The starting design is a helical minibinder of 76 residues, set against a CUB domain-containing protein from Panagrolaimus davidi. Its helices gather around a hydrophobic helix near the target's C-terminus, and its fifth helix also reaches the neighboring strands and loop. All structures and binding changes here come from a computational model's assessment of each variant's interface, and none is measured.

Target sequence: MFLGTLYNPYPVSSTLPTISTTTTSTNTGTSCPRNNTFTGPNAVDSPNYPNYYGSSIECEYHLNVASGNLVTLRFLEFYLKSTDYIDLYEGDNDSILLYRLHGTISSNTWFTTQYSNRMFVRFVSTAGFSNVSGWVLFFKAQQYGKFLIFMNLVIIF

Starting binder sequence: ILDLLLSNPSVLRRFARLFREFLESRRRGSTISFRDYFDQNRDRIDVDKARELFDFFFDDDDDEDFLFSMAEQALQ

The two are predicted to dock like this:
């Protein structure tokens, strides 16, 4: 009968329901891409990008360009937990490690295969809290003969 | 292009010298493009042959970024 204290005198003029959607959650199932083979020029990003990547994941990527070319890549963004890393390998498998990358990497730094038109990439995220956005890579072909001629020209002449 | 590379060592040497000077100016903060730097120094090199070399190496922007980076790293 006397409930004036529960009455809200502030009428809200909202005529549309607020759409409450579940924010993008870290997917613990298939965080890695189902199709992990990419043909250049192309871009690849960390799981859940631009959101935080998950923990306890290991994703593998095959970066391919046309024969007669090297795979060349740079990271447009690179922000990893201190325990996490990306390995870059020559060719189709993890037999020849080119680089182990962790921490922060400048977007001006390029990485290349030495001989083949294929690069194998492994991203490892360990257990633990992750509040970093991860990485975005861009990769393209570089003609092997053109690169070899250019580097010899610059170094020798 | 192959004939140019095999038959013109003087042009290749001058192109390489000019490119290394360009990289040094860039390291010191210059924002000049290599094409503009090359044009300002065209009396030091056969312009037509050097332009052929330029077009062979740098036919898109990503090639420039990559090759400049690799050259700077190699010359350290």

Binder L12, F15, A16 and F19, on helix 2, lie along target F150, L153, V154 and F157. Binder F56 and F57, on helix 4, meet target K146. On helix 5, binder F66 sits among target T72, W110, T112, Q142 and F147, while binder M70 covers target F147 and M151. Throughout, "position" refers to the binder, and the starting design is the initial running best.

The first mutant combines A to V at position 16, which rests against target L153 and F157, with F to Y at position 56, which contacts target K146. Predicted affinity falls sharply. No reliable bound arrangement emerges, and this pair alone cannot show which replacement is responsible.

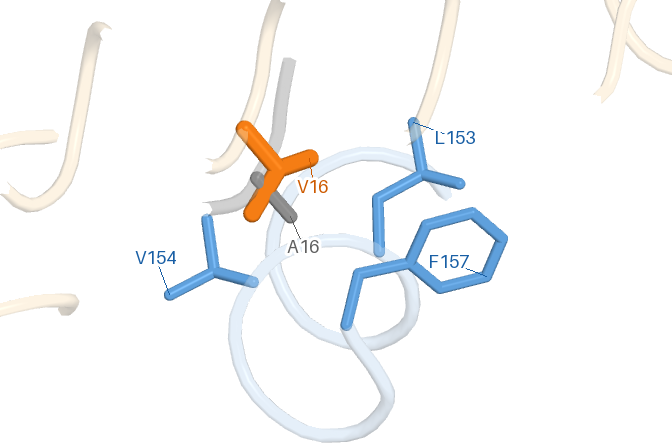
A to V at position 16 beside target L153, V154 and F157, with the old side chain gray, the new one orange and target residues blue. Throughout, dashed lines are the polar contacts of just the one model drawn; the description keeps to bonds found in a majority of the models.

The next mutant carries only A to V at position 16, opposite target L153 and F157. It is expected to be a much weaker binder. Valine alone is enough to leave the docking uncertain, perhaps because a side chain that branches next to the backbone fits poorly in this closely packed helix.

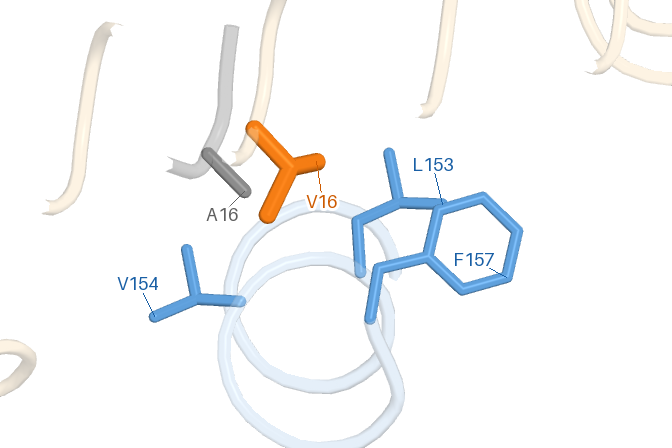
A to V at position 16, with target L153, V154 and F157.

S to I at position 69 replaces a helix 5 serine that grazes target N108 and W110. The replacement is predicted to be strongly deleterious. The binder finds no definite placement, which suggests little room for a branched hydrocarbon against this target loop.

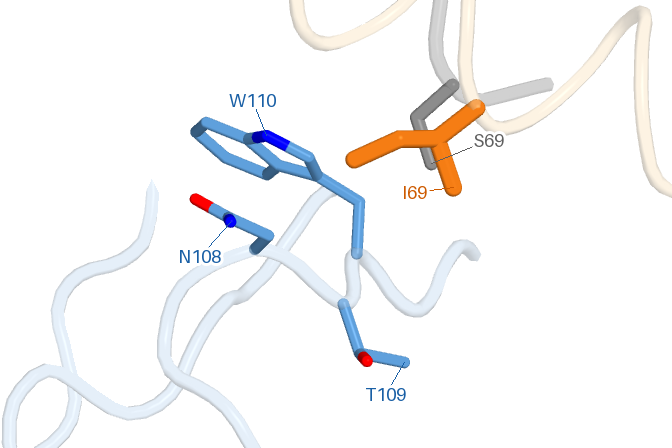
S to I at position 69, with target N108, T109 and W110.

F to Y at position 56, beside target K146, is now paired with L to F at position 67, where leucine touches target F150. Together they are predicted to stabilize the complex, and the mutant becomes the running best. Binder Y56 keeps the old contacts, while F67 spans target Q142, K146, F147 and F150, and D60 gains a salt bridge to target K140. The ring at position 67 plausibly fills more of this surface, though neither replacement is tested alone.

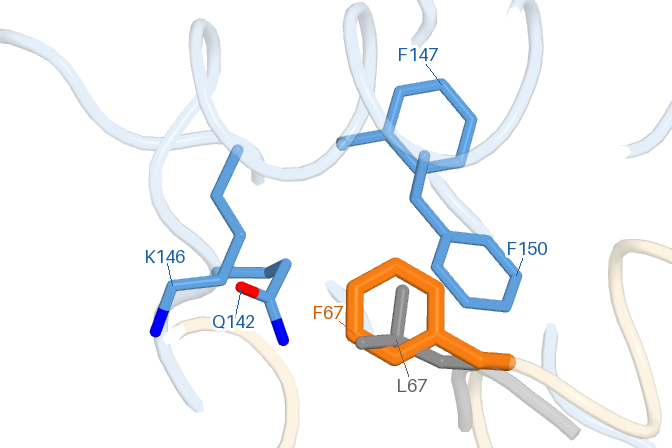
L to F at position 67, with target Q142, K146, F147 and F150.

A to T at position 71 alters a helix 5 residue at the fringe of target M151 and V154. Predicted affinity rises, and threonine is carried forward. It also brushes target F150 and I155, while binder F67 loses target Q142. Threonine may fill a small gap, but such light contacts do not fully explain the gain.

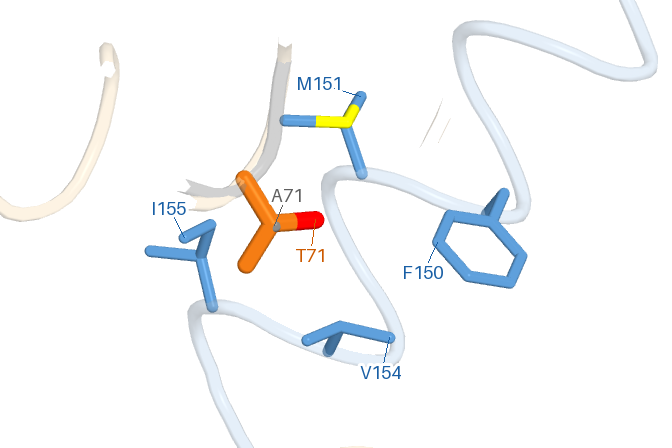
A to T at position 71, with target F150, M151, V154 and I155.

Next come L to A at position 12, D to S at position 59 and Q to R at position 73. The leucine touches target L153, the loop aspartate skims target K146, and the glutamine hydrogen-bonds to target Y99 and the W110 backbone. This mutant is expected to be a stronger binder, and all three replacements enter the running best. Binder A12 meets target F157, and binder S59 hydrogen-bonds to target K146. Binder R73 keeps the glutamine's bonds and also lies against target Y99 and F111. Arginine's long chain and polar tip probably suit that aromatic patch, although the credit cannot be divided.

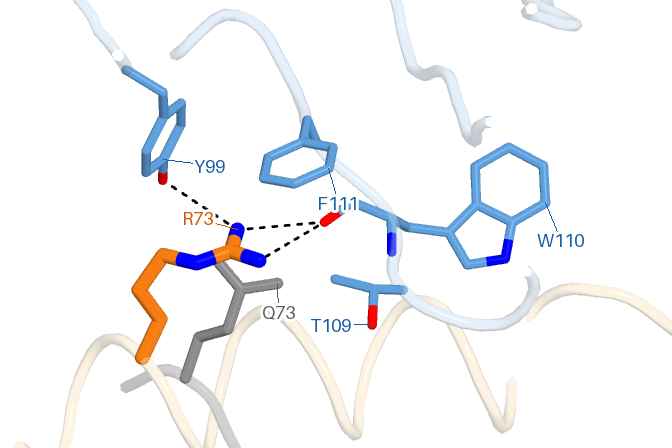
Q to R at position 73, with target Y99, T109, W110 and F111.

F to L at position 66 and F to E at position 67 exchange adjacent rings, the first nested between target W110 and F147, the second against target K146, F147 and F150. The pair is predicted to destabilize the complex severely. No dependable pose remains, likely because aromatic packing is lost and a charge faces hydrophobic surface.

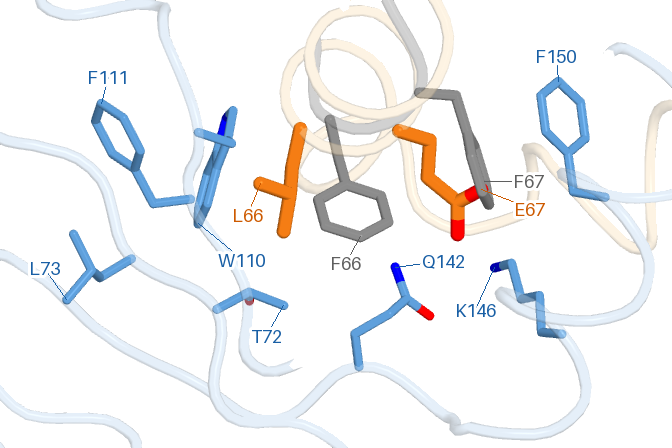
F to L at position 66 and F to E at position 67, overlaid on the earlier pose, with target T72, L73, W110, F111, Q142, K146 and F150.

Another mutant has R to E at position 13, F to Y at position 57 and R to M at position 73. The old side chains contact, respectively, target F157; target I149, F150 and L153; and target Y99, W110 and F111. Predicted affinity drops steeply. Binder E13 still touches target F157, but binder Y57 loses target I149 and L153, and binder M73 packs without hydrogen bonds. Either loss could contribute.

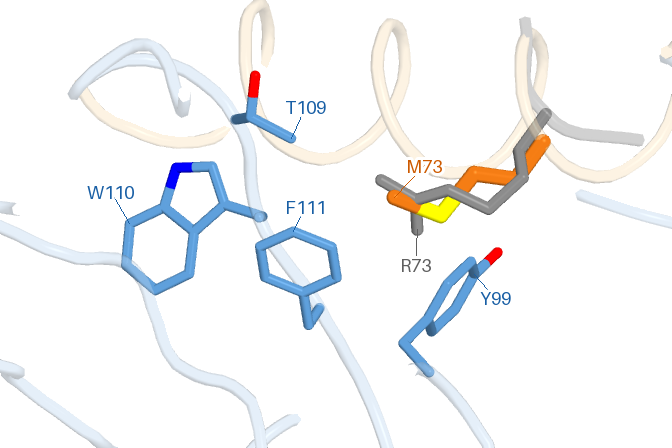
R to M at position 73, with target Y99, T109, W110 and F111.

I to F at position 1 and T to R at position 71 change two lightly engaged residues, one near target I149 and the other near target F150, M151, V154 and I155. The combination is predicted to be highly deleterious. Its binding mode is unresolved, and a long, charged arginine beside hydrophobic residues is one possible cause.

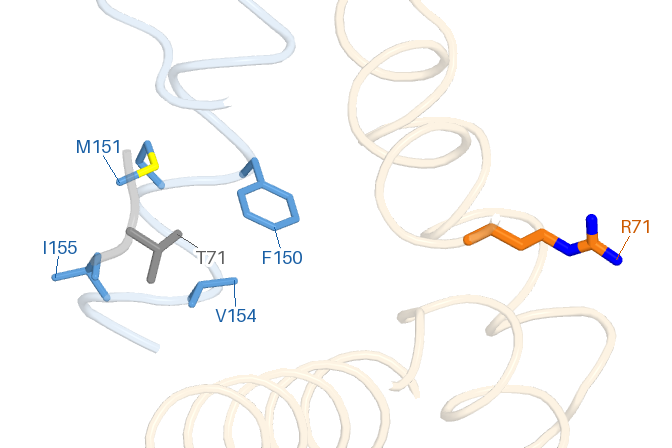
T to R at position 71, overlaid on the earlier pose, with target F150, M151, V154 and I155.

M to Q at position 70 comes with T to A at position 71. The methionine bridges target W110, F111, T112, F147 and M151, and the threonine skims the target helix. A far weaker binder is expected. Binder Q70 hydrogen-bonds to the target W110 backbone but packs only against target F147 and M151, and binder A71 makes faint contact. A polar bond may be poor compensation for methionine's broad packing.

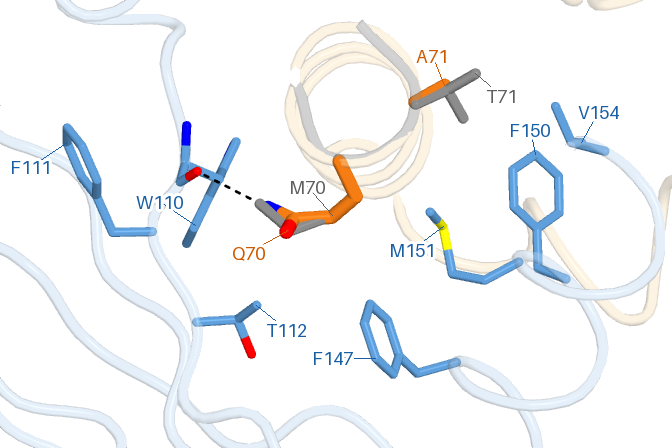
M to Q at position 70 and T to A at position 71, with target W110, F111, T112, F147, F150, M151 and V154.

On helix 2, A to V at position 12 and F to T at position 15 alter residues touching target F157 and L153, respectively. Predicted affinity falls a long way. The binder cannot be placed with confidence. Two beta-branched residues may strain the helix, and threonine offers less hydrophobic cover than a ring.

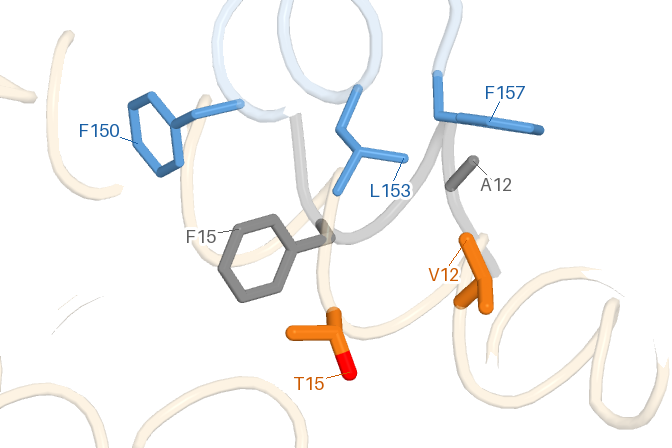
A to V at position 12 and F to T at position 15, with target F150, L153 and F157.

L to I at position 5 and A to L at position 16, both facing target L153, accompany F to W at position 67, against target K146, F147 and F150. The set is predicted to destabilize the complex. Binder I5 keeps its contact, L16 adds target V154 and F157, and W67 adds target Q142. However, binder A12, F15 and F19 each lose contact with part of the target, so the added bulk may displace helix 2.

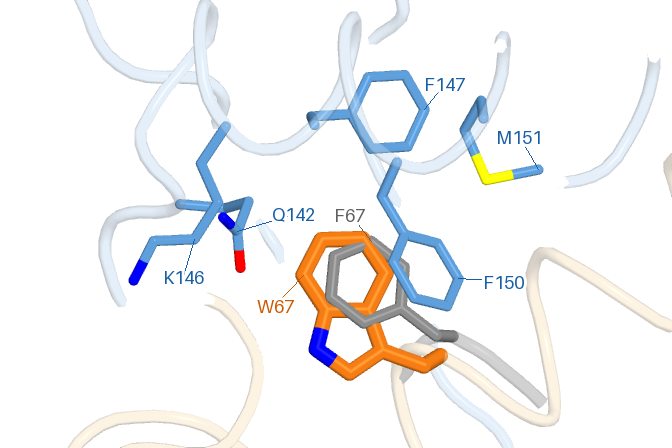
F to W at position 67, with target Q142, K146, F147, F150 and M151.

A to V at position 12, beside target F157, is joined by R to S at position 26, which has no lasting target contact, and R to L at position 73, bonded to target Y99 and W110. The mutant is expected to bind much more weakly. Binder V12 shifts to target L153, S26 stays unengaged, and binder L73 retains only packing against target Y99. The missing hydrogen bonds are again a plausible factor.

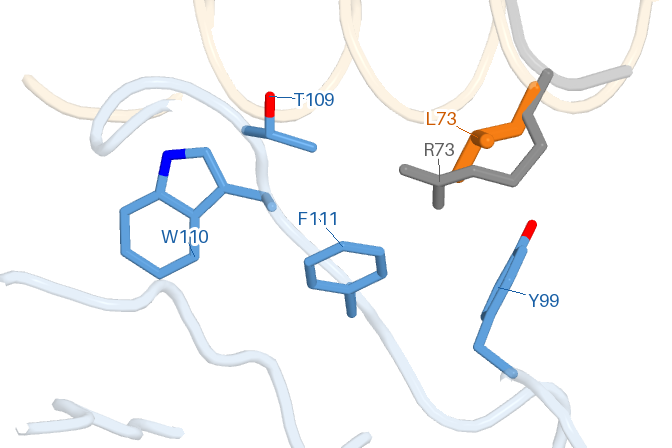
R to L at position 73, with target Y99, T109, W110 and F111.

Taken alone, T to A at position 71 removes the threonine that brushes the target helix. This is predicted to be deleterious. The alanine rests on target I155, while binder A12 and F15 lose their contacts. Threonine may subtly set how the helices sit, and the larger predicted loss with Q70 also present suggests that glutamine had its own cost.

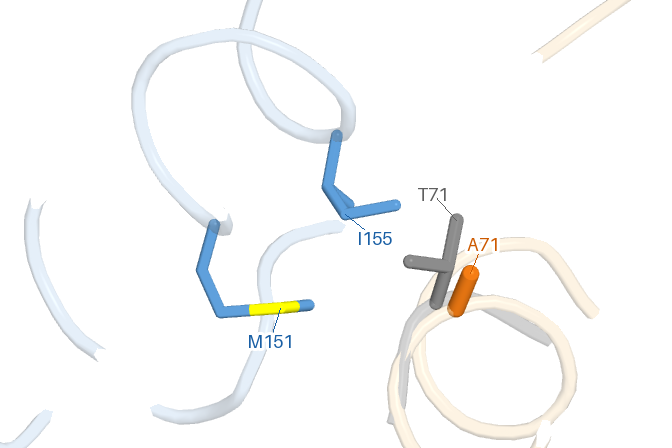
T to A at position 71, the old binder overlaid on the new pose, with target M151 and I155.

Along helix 5, one mutant makes D to W at position 62, M to I at position 70 and R to L at position 73. The aspartate forms a salt bridge with target K140, the methionine links the target's loop and helix, and the arginine bonds to target Y99 and W110. Predicted affinity plunges. There is no trustworthy pose, possibly because charge pairing, packing and hydrogen bonding are all disturbed at once.

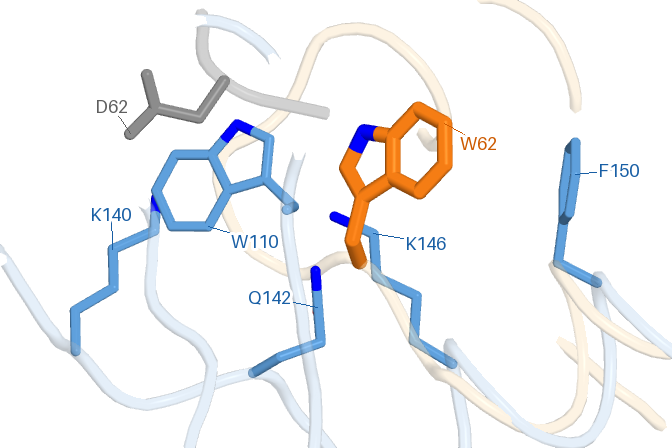
D to W at position 62, overlaid on the earlier pose, with target W110, K140, Q142, K146 and F150.

R to K at position 26, off the interface, is combined with F to Y at position 67 and M to Q at position 70, whose old side chains share target F147. A weaker binder is expected. Binder K26 stays clear, Y67 holds only target F150, and Q70 trades loop packing for hydrogen bonds to target W110 and T112. Added polarity seems to suit this patch poorly, though the contacts do not explain why the loss is milder than in the earlier Q70 mutant.

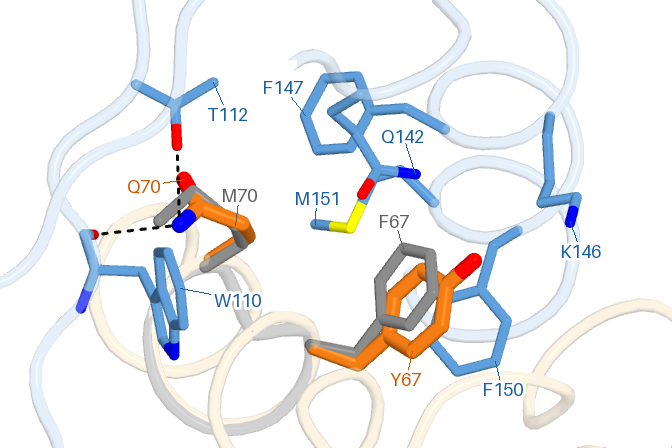
M to Q at position 70 and F to Y at position 67, with target W110, T112, Q142, K146, F147, F150 and M151.

R to M at position 13, F to K at position 19 and A to G at position 74 change the partners of target F157, of target F150 and V154, and of target I155, respectively. They are predicted to destabilize the complex greatly. No clear docking results. Lysine would bring charge to a hydrophobic face, and glycine may loosen helix 5.

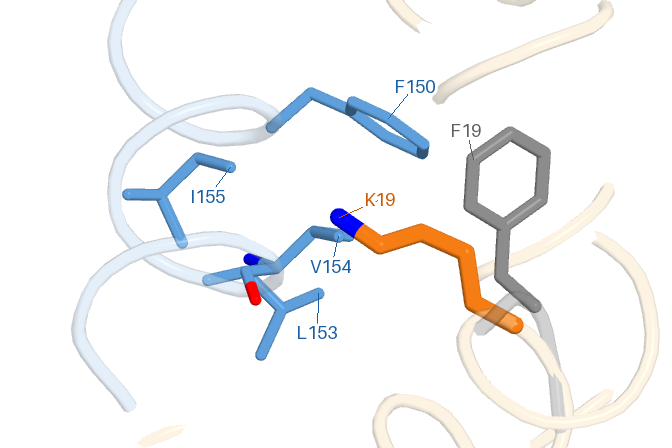
F to K at position 19, overlaid on the earlier pose, with target F150, L153, V154 and I155.

F to Q at position 66 replaces the ring between target W110 and F147, while R to I at position 73 replaces the arginine on target Y99 and F111. The predicted fall in affinity is large. Binder Q66 touches target W110 and hydrogen-bonds to target Q142, I73 touches only target Y99, and M70 loses target W110 and F111. Helix 5 appears to give up much of its hold on the loop.

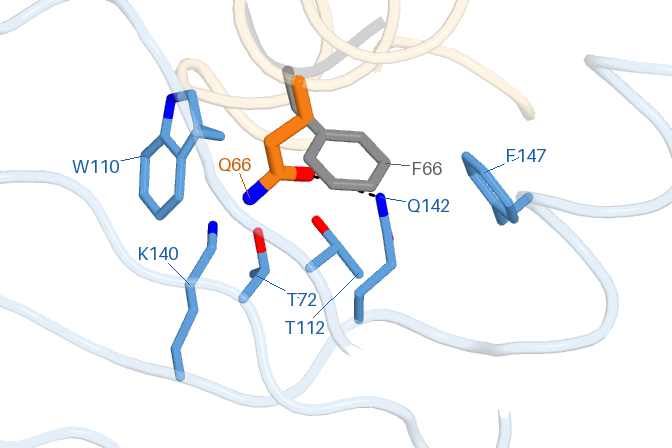
F to Q at position 66, with target T72, W110, T112, K140, Q142 and F147.

R to F at position 26, which has no steady partner, is paired with D to V at position 65, at the edge of target N108 and W110. The mutant is predicted to be severely deleterious, with no settled binding mode. The old contacts offer little explanation, though replacing charged, probably exposed residues with hydrophobic ones could disturb the binder itself.

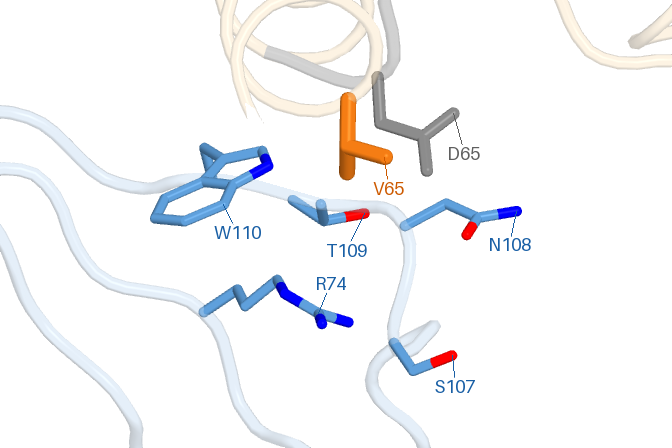
D to V at position 65, with target R74, S107, N108, T109 and W110.

The overall best is the sixth mutant, which is expected to be a much stronger binder than the start. It carries L to A at position 12, F to Y at position 56, D to S at position 59, L to F at position 67, A to T at position 71 and Q to R at position 73.

Final binder sequence: ILDLLLSNPSVARRFARLFREFLESRRRGSTISFRDYFDQNRDRIDVDKARELFDYFFSDDDDEDFFFSMTERALQ

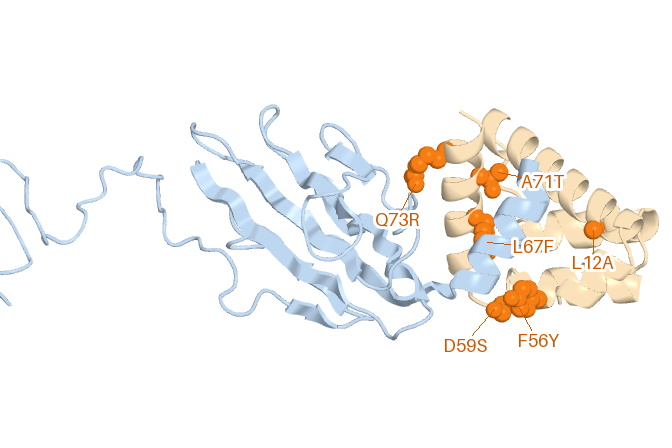
The whole final complex, with the target pale blue, the binder pale orange and side chains that differ from the start as orange spheres.

The predictions favor a binder that covers the target's hydrophobic helix while holding the loop around target W110. The core is phenylalanine at positions 15, 19, 57, 66 and 67, with a flexible methionine at position 70. Around it, they favor arginine at position 73 for both packing and hydrogen bonds, and aspartates at positions 60, 62 and 63, with serine at position 59, facing target K140, Q142 and K146. Most of these preferences are inferred from modelled contacts and combined replacements.

Single replacements give the clearest guidance: alanine over valine at position 16, serine over isoleucine at position 69, and threonine over alanine at position 71. Beyond those, the predictions argue against polar or charged side chains in the core, extra bulk at positions 12 and 16, purely hydrophobic residues at position 73, and assuming that a position with little target contact is free to change.